Interviewer: The target is the bacterial ribonuclease P protein component, with this sequence: MTQFTFKKKERLKSRKTIGRLFAGGQSFGMYPLRLVFLKEEEPKSGTPVEFGVSVPKRSFKSAVARNRLKRKVREAWRLNKHQLYQRLAGKPWQYAFMVIYVAKEDLTYEVIEKAMQAMIRWFIKKNVPPHANPPEGPRPLS

The starting minibinder is: NNYSEEYPDDMSDFGFLLFEAKKPGGLEAFKEFVKEILILAAKNKELFEIALDLGEMVLSDEDYREVVKEAEEEIKKQ

Structure prediction before any mutation:
Amino acid sequence: MTQFTFKKKERLKSRKTIGRLFAGGQSFGMYPLRLVFLKEEEPKSGTPVEFGVSVPKRSFKSAVARNRLKRKVREAWRLNKHQLYQRLAGKPWQYAFMVIYVAKEDLTYEVIEKAMQAMIRWFIKKNVPPHANPPEGPRPLS
Amino acid sequence: NNYSEEYPDDMSDFGFLLFEAKKPGGLEAFKEFVKEILILAAKNKELFEIALDLGEMVLSDEDYREVVKEAEEEIKKQ
Repeated sequence: MTQFTFKKKERLKSRKTIGRLFAGGQSFGMYPLRLVFLKEEEPKSGTPVEFGVSVPKRSFKSAVARNRLKRKVREAWRLNKHQLYQRLAGKPWQYAFMVIYVAKEDLTYEVIEKAMQAMIRWFIKKNVPPHANPPEGPRPLS
Repeated sequence: NNYSEEYPDDMSDFGFLLFEAKKPGGLEAFKEFVKEILILAAKNKELFEIALDLGEMVLSDEDYREVVKEAEEEIKKQ
């Protein structure tokens, strides 16, 4: 339950951080999403990722339509971010994520969630070294 | 779909930029911010287009065009 929340501290909202994203952020496309991301070597928040969503006004003129799409993308993130958070646990750095909805259609949640899952898997593979096995503790006899 | 109630839509994702823009002096500060990120992204076409999208999300059409024109003029001086 708590791994599926989305708190204010997880929100990408610092103008300085957003500026750094545009100065040197990296980009990756996983249709209908595009991720812009930045590694934060000196993190200021208590969260592994600060996350934000943008839906372009030029693609969707209706604020209602844009807000609906933002909610779908946020929900997909909220339900799947734990896979990344587990890999970032204990790391001394954090990330800033800006996700842009790049399709011209109001796509279904299922399509958006599949892309989010694939984007998270890609990010882990390319940017997060394999997690070391947990310290050896009591294991069931096998 | 069951959306989280802990992050209201009007305060979610870059929507807080609109809220901040409504404070006294906030609109001018936001216009300067958009101009700044456009200039910062000048050498990366993809990031520049995303910066344009952020400006368009918050600004009126008139303010958006003004800010973009000013940013492009500054970029030409580089």

Every structure and outcome here is predicted rather than measured.

The first mutant changes binder asparagine 2 to alanine and glutamate 56 to tyrosine. How does it fare?

Designer: It comes out far ahead in the prediction and becomes the baseline. Glu56 lies against target Arg58, whereas Tyr56 rests on target Lys57, and the binder shifts. Position 2 makes no lasting contact either way, so the tyrosine is the likelier contributor, though neither substitution is tested alone.

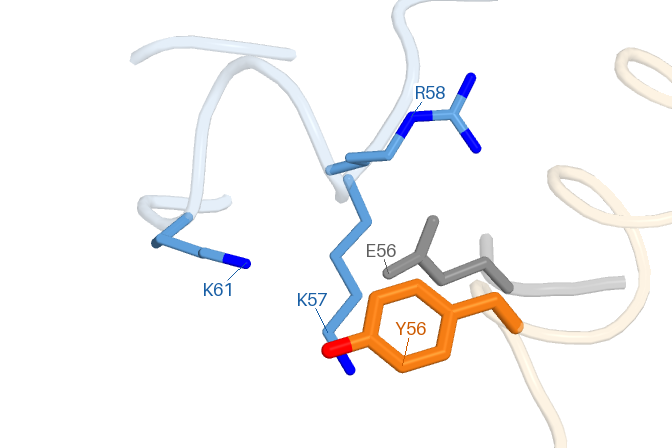
Glutamate 56 to tyrosine, with the old side chain gray, the new one orange, and target Lys57, Arg58 and Lys61 blue. In every panel, a dashed line is a polar contact in that particular model; some don't hold up in repeat predictions, and the text doesn't count them.

Interviewer: What about binder aspartate 13 to isoleucine?

Designer: That falls far behind. Asp13, in helix 1, forms a salt bridge with target Arg74 and hydrogen-bonds to the backbone of target Val53. Isoleucine instead touches target Gly52 and Met98, the binder moves, and its Ile50 leaves Met98. In this setting, the new packing apparently cannot replace the polar anchors.

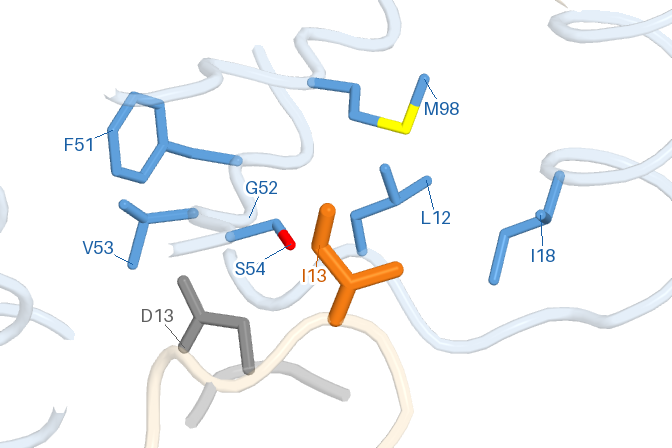
Aspartate 13 to isoleucine, near target Gly52, Val53 and Met98.

Interviewer: And binder phenylalanine 14 to glutamate?

Designer: The prediction puts it behind. Glutamate hydrogen-bonds to the target's Ser54 and Val55 backbone and pairs with its Lys70. But the ring's contacts with target Leu12, Ile18 and Met98 disappear, and uncovering that hydrophobic patch probably outweighs the gain.

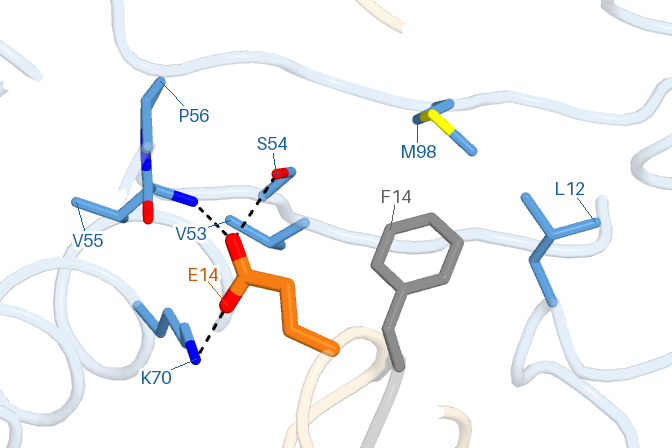
Phenylalanine 14 to glutamate, among target Leu12, Ser54, Val55, Lys70 and Met98.

Interviewer: Suppose the binder changes methionine 11 to glycine, aspartate 13 to isoleucine and methionine 57 to serine.

Designer: This mutant comes out ahead, and all three substitutions enter the baseline. In a shifted pose, the backbones of Gly11 and Ile13 hydrogen-bond to that of target Val53, while Ser57 bonds to the backbone of target Lys57. Ile13 lies along target Gly52 to Ser54 and against Met98, as binder Phe14 withdraws. Glycine's flexibility may let isoleucine fit, but its share is not isolated.

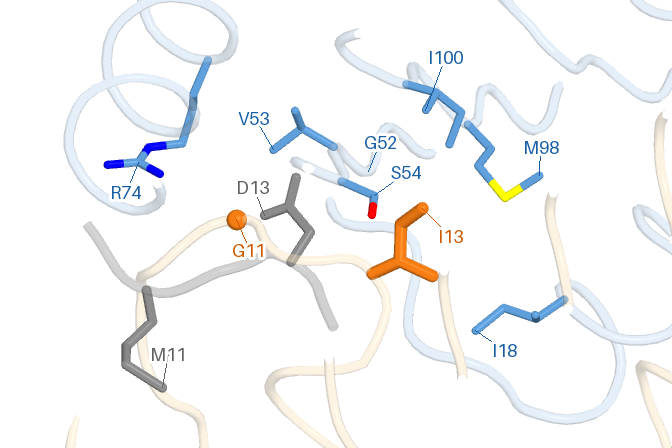
Aspartate 13 to isoleucine and methionine 11 to glycine, beside target Gly52, Val53, Ser54 and Met98.

Interviewer: How do binder aspartate 10 to asparagine and isoleucine 37 to leucine compare?

Designer: They come out behind. Position 10 keeps its backbone hydrogen bond to target Arg74. Leu37 retains target Phe22 and adds Ile18, but binder Leu54 loses Phe22. The differently branched side chain may disturb packing around that ring, though the lost charge at position 10 could also matter.

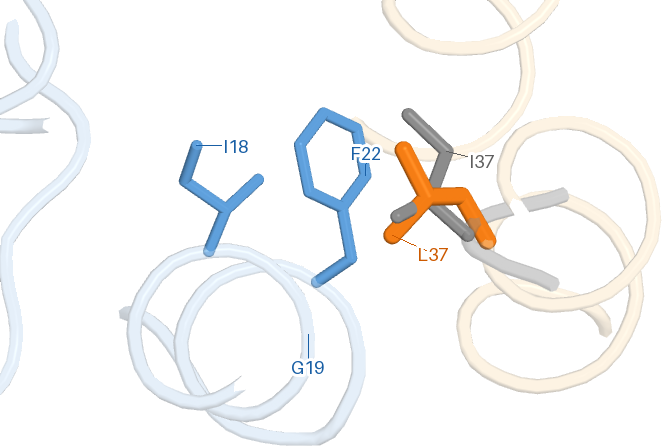
Isoleucine 37 to leucine, by target Ile18, Gly19 and Phe22.

Interviewer: What happens with binder aspartate 9 to glutamate and isoleucine 50 to arginine?

Designer: The mutant lands far behind, and the prediction cannot place it reliably on the target. In the baseline, Asp9 pairs with target Arg11, and Ile50 nestles against target Phe22 and Ile100. A long, charged arginine plausibly suits that greasy site poorly, but there are no dependable new contacts to confirm it.

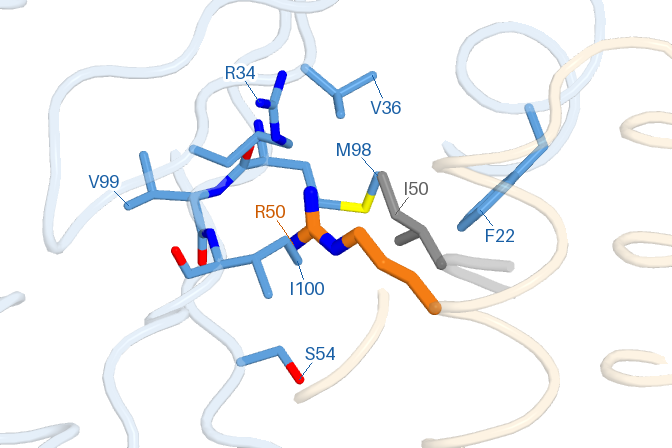
Isoleucine 50 to arginine, overlaid on the baseline pose near target Phe22, Val36 and Ile100.

Interviewer: And binder aspartate 53 to lysine?

Designer: It trails far behind in the prediction. Asp53 forms a salt bridge with target Arg58, while lysine finds no stable partner. Binder Glu46 also loses its hydrogen bond to target Ser27. Putting a positive charge beside an arginine likely unsettles helix 3.

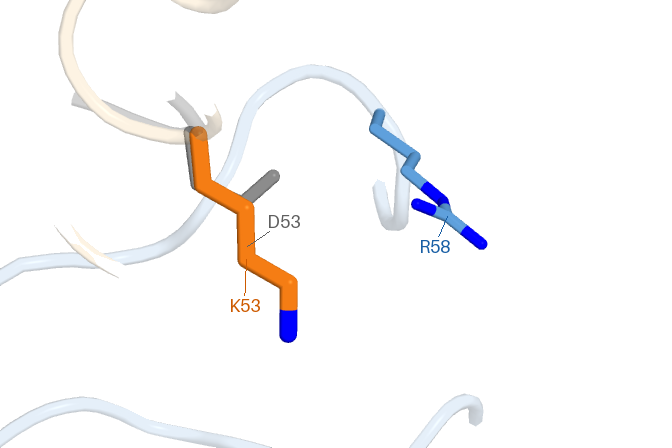
Aspartate 53 to lysine, beside target Arg58.

Interviewer: Take binder phenylalanine 33 to leucine with leucine 47 to histidine.

Designer: That pair comes out behind. The smaller Leu33 keeps target Arg15 but loses Ile18. His47 hydrogen-bonds to the target backbone at Phe22 and Gly25, giving up leucine's packing against Phe22 and Val36. Both substitutions shed hydrophobic contact, so either could be responsible.

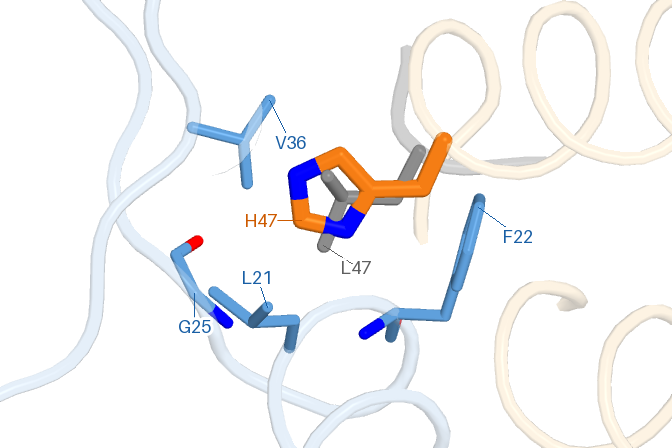
Leucine 47 to histidine, near target Phe22, Gly25 and Val36.

Interviewer: What of binder aspartate 9 to glutamate, phenylalanine 33 to isoleucine and leucine 47 to glutamine?

Designer: Together they fall far behind. Position 9 loses its salt bridge to target Arg11, and position 33 again loses target Ile18. Gln47 bonds to the backbone of target Gly25 but leaves Phe22 and Val36. A polar bond seems a poor trade for that packing, though the causes cannot be separated.

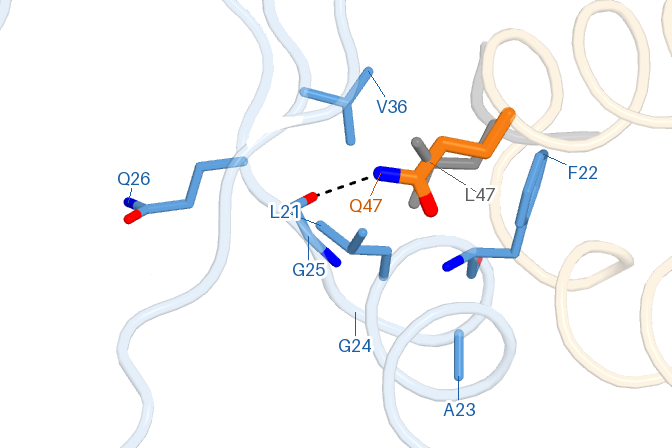
Leucine 47 to glutamine, with target Phe22, Gly25 and Val36.

Interviewer: How about binder phenylalanine 16 to glutamine?

Designer: It comes out about level, so the baseline stands. The ring touches target Lys8, Arg11 and Lys13, and glutamine keeps only Lys13. Aromatic contact with those flexible, charged side chains appears to add little.

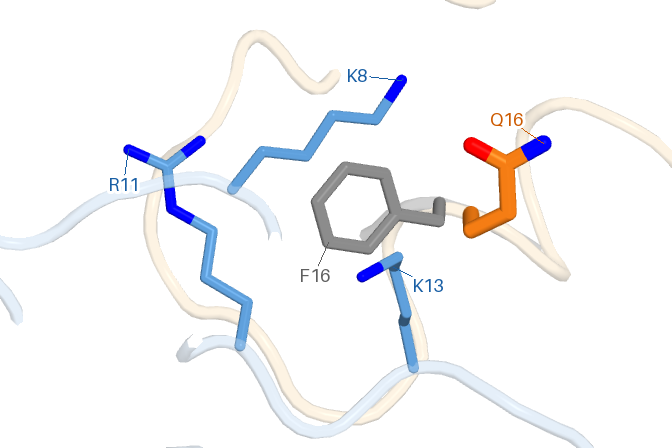
Phenylalanine 16 to glutamine, alongside target Lys8, Arg11 and Lys13.

Interviewer: And binder phenylalanine 14 to glutamate, on the present baseline?

Designer: Here it comes out ahead in the prediction and is carried forward. Glu14 again hydrogen-bonds to the target's Ser54 and Val55 backbone and forms a salt bridge with its Lys70. The likely difference is that Phe14 has no persistent contact in this baseline, so little is sacrificed. Binder Ile13 also reaches target Leu12 and Ile18, which the ring covers in the earlier pose.

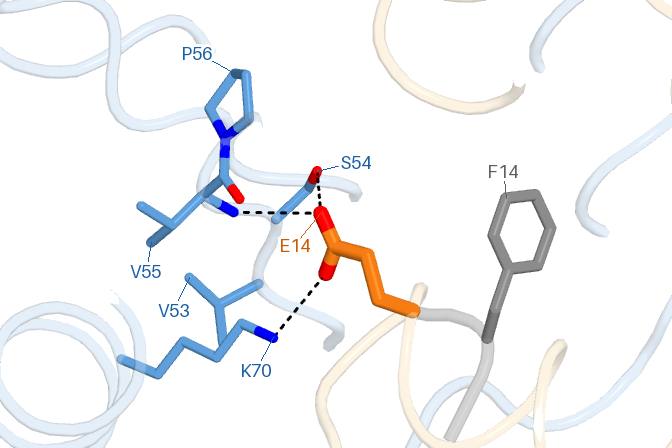
Phenylalanine 14 to glutamate, near target Ser54, Val55 and Lys70.

Interviewer: What follows from binder glutamate 14 to tyrosine, glutamate 46 to asparagine and leucine 47 to serine?

Designer: The prediction places that mutant far behind. Tyr14 still touches target Ser54 but lacks glutamate's hydrogen bonds and salt bridge. Asn46 lets go of target Ser27 and Arg34, and little Ser47 loses target Val36 and only grazes Phe22. Losses on both helices 1 and 3 probably add up.

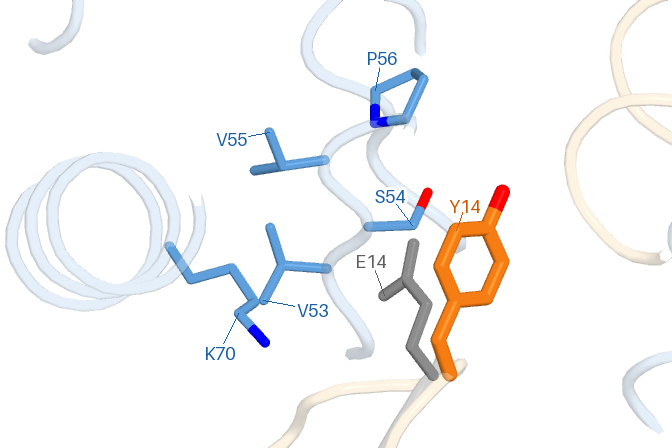
Glutamate 14 to tyrosine, by target Ser54, Val55 and Lys70.

Interviewer: And binder glutamate 6 to phenylalanine?

Designer: It finishes roughly even and is not kept. Neither side chain at this loop position holds a contact with the target, so the ring presumably has nothing to settle against.

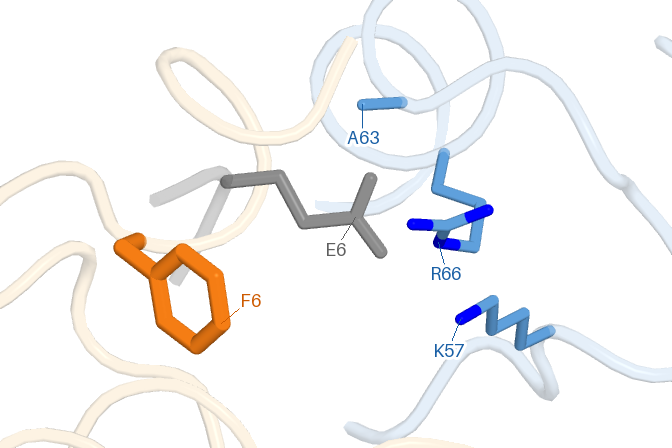
Glutamate 6 to phenylalanine, with target Lys57, Ala63 and Arg66.

Interviewer: What does binder phenylalanine 30 to leucine do?

Designer: It moves ahead in the prediction and joins the baseline. Phe30 only brushes target Arg15, and Leu30 has no regular target partner, while binder Leu17 gains contact with Arg15. Repacking within the binder is possible, but the contacts do not clearly explain the gain.

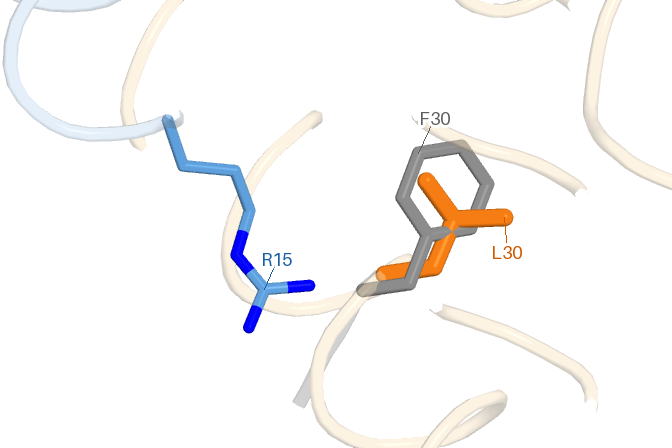
Phenylalanine 30 to leucine, near target Arg15.

Interviewer: How does binder tyrosine 56 to tryptophan compare?

Designer: The two come out about level, and tyrosine stays. Both rings lie against target Lys57 and Arg58, so the larger one seems to offer nothing extra.

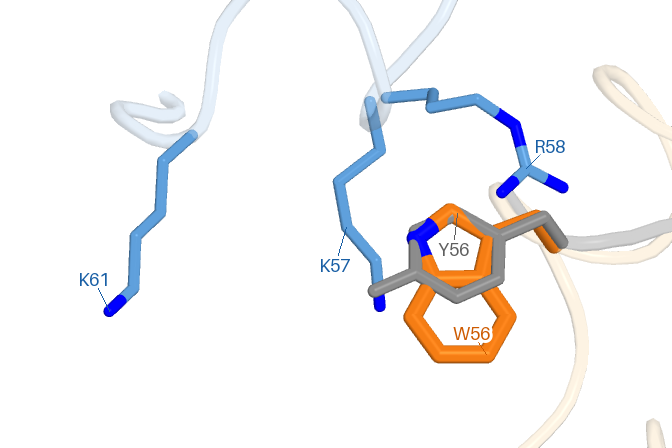
Tyrosine 56 to tryptophan, beside target Lys57, Arg58 and Lys61.

Interviewer: Consider binder glycine 11 to aspartate with phenylalanine 33 to tryptophan.

Designer: The prediction is essentially unchanged, so neither is adopted. Asp11 forms salt bridges with target Arg11 and Arg74, which glycine merely skims. Trp33 keeps the packing against target Arg15 and Ile18 and bonds to Arg15's backbone. However, binder Asp9 and Asp10 lose their backbone hydrogen bonds to the target, which may cancel the gains.

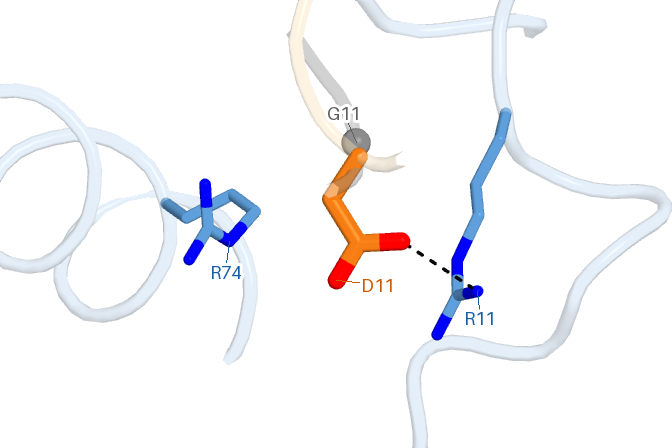
Glycine 11 to aspartate, with target Arg11 and Arg74.

Interviewer: And binder serine 12 to tryptophan, isoleucine 13 to histidine and glutamate 46 to aspartate?

Designer: That comes out far behind. Trp12 touches target Phe6 and Arg74 but loses serine's hydrogen bond to target Lys70. His13 puts a polar ring into the hydrophobic patch and loses the backbone bond to target Val53. The shorter Asp46 still pairs with target Arg34 but misses Ser27. Any of these could contribute.

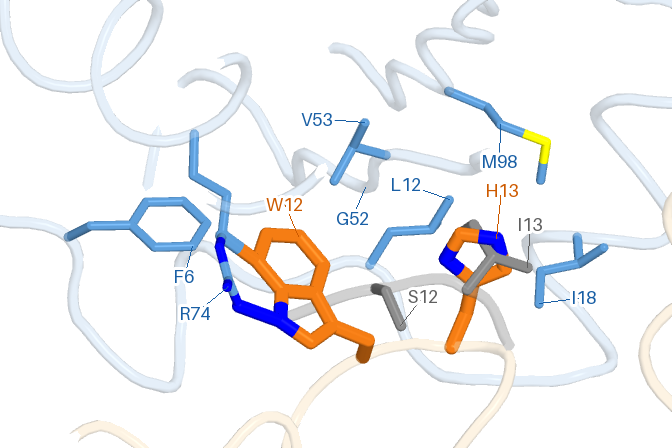
Isoleucine 13 to histidine and serine 12 to tryptophan, among target Phe6, Leu12, Val53, Arg74 and Met98.

Interviewer: Which design is best overall?

Designer: The one carrying Ala2, Gly11, Ile13, Glu14, Leu30, Tyr56 and Ser57, which comes out far ahead of the start with a confidently predicted interface. Its sequence is: NAYSEEYPDDGSIEGFLLFEAKKPGGLEALKEFVKEILILAAKNKELFEIALDLGYSVLSDEDYREVVKEAEEEIKKQ

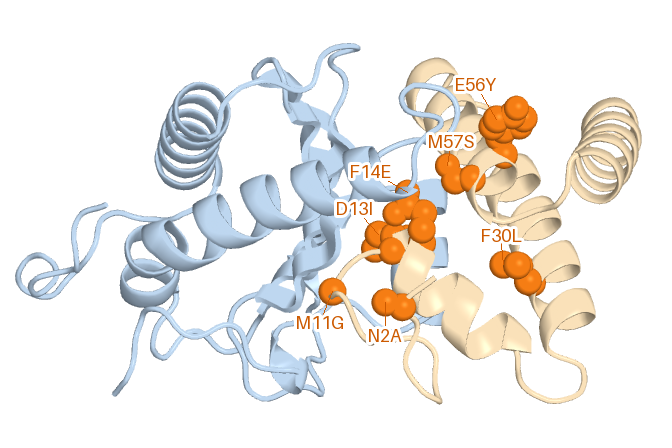
The final complex, with the target pale blue, the binder pale orange, and side chains that differ from the start as orange spheres.

Interviewer: So what does this target want from a binder?

Designer: The predictions favor a hydrophobic center bordered by acidic side chains. Binder Ile37, Ala41, Leu47, Ile50 and Leu54 surround target Phe22, and an aromatic ring at binder position 33 covers target Arg15 and Ile18. Binder Ile13 fills the patch at target Leu12, Ile18 and Met98 and bonds to the backbone of target Val53, though it is favored only in the company of Gly11 and Ser57.

Around that center, binder Asp9, Glu14, Glu46 and Asp53 pair with target Arg11, Lys70, Arg34 and Arg58, respectively. Glu14 is favored once a ring there no longer serves the hydrophobic patch. Small polar residues at binder positions 12 and 57 supply hydrogen bonds, either tyrosine or tryptophan suits position 56, and positions 6 and 16 look tolerant.

The clearest things to avoid are a positive charge at binder position 53 and uncovering the target's hydrophobic patch. With less certainty, because those substitutions come in combination, the predictions also disfavor polar or charged side chains at 47 and 50, smaller ones at 33 and 46, and tryptophan at 12 with histidine at 13.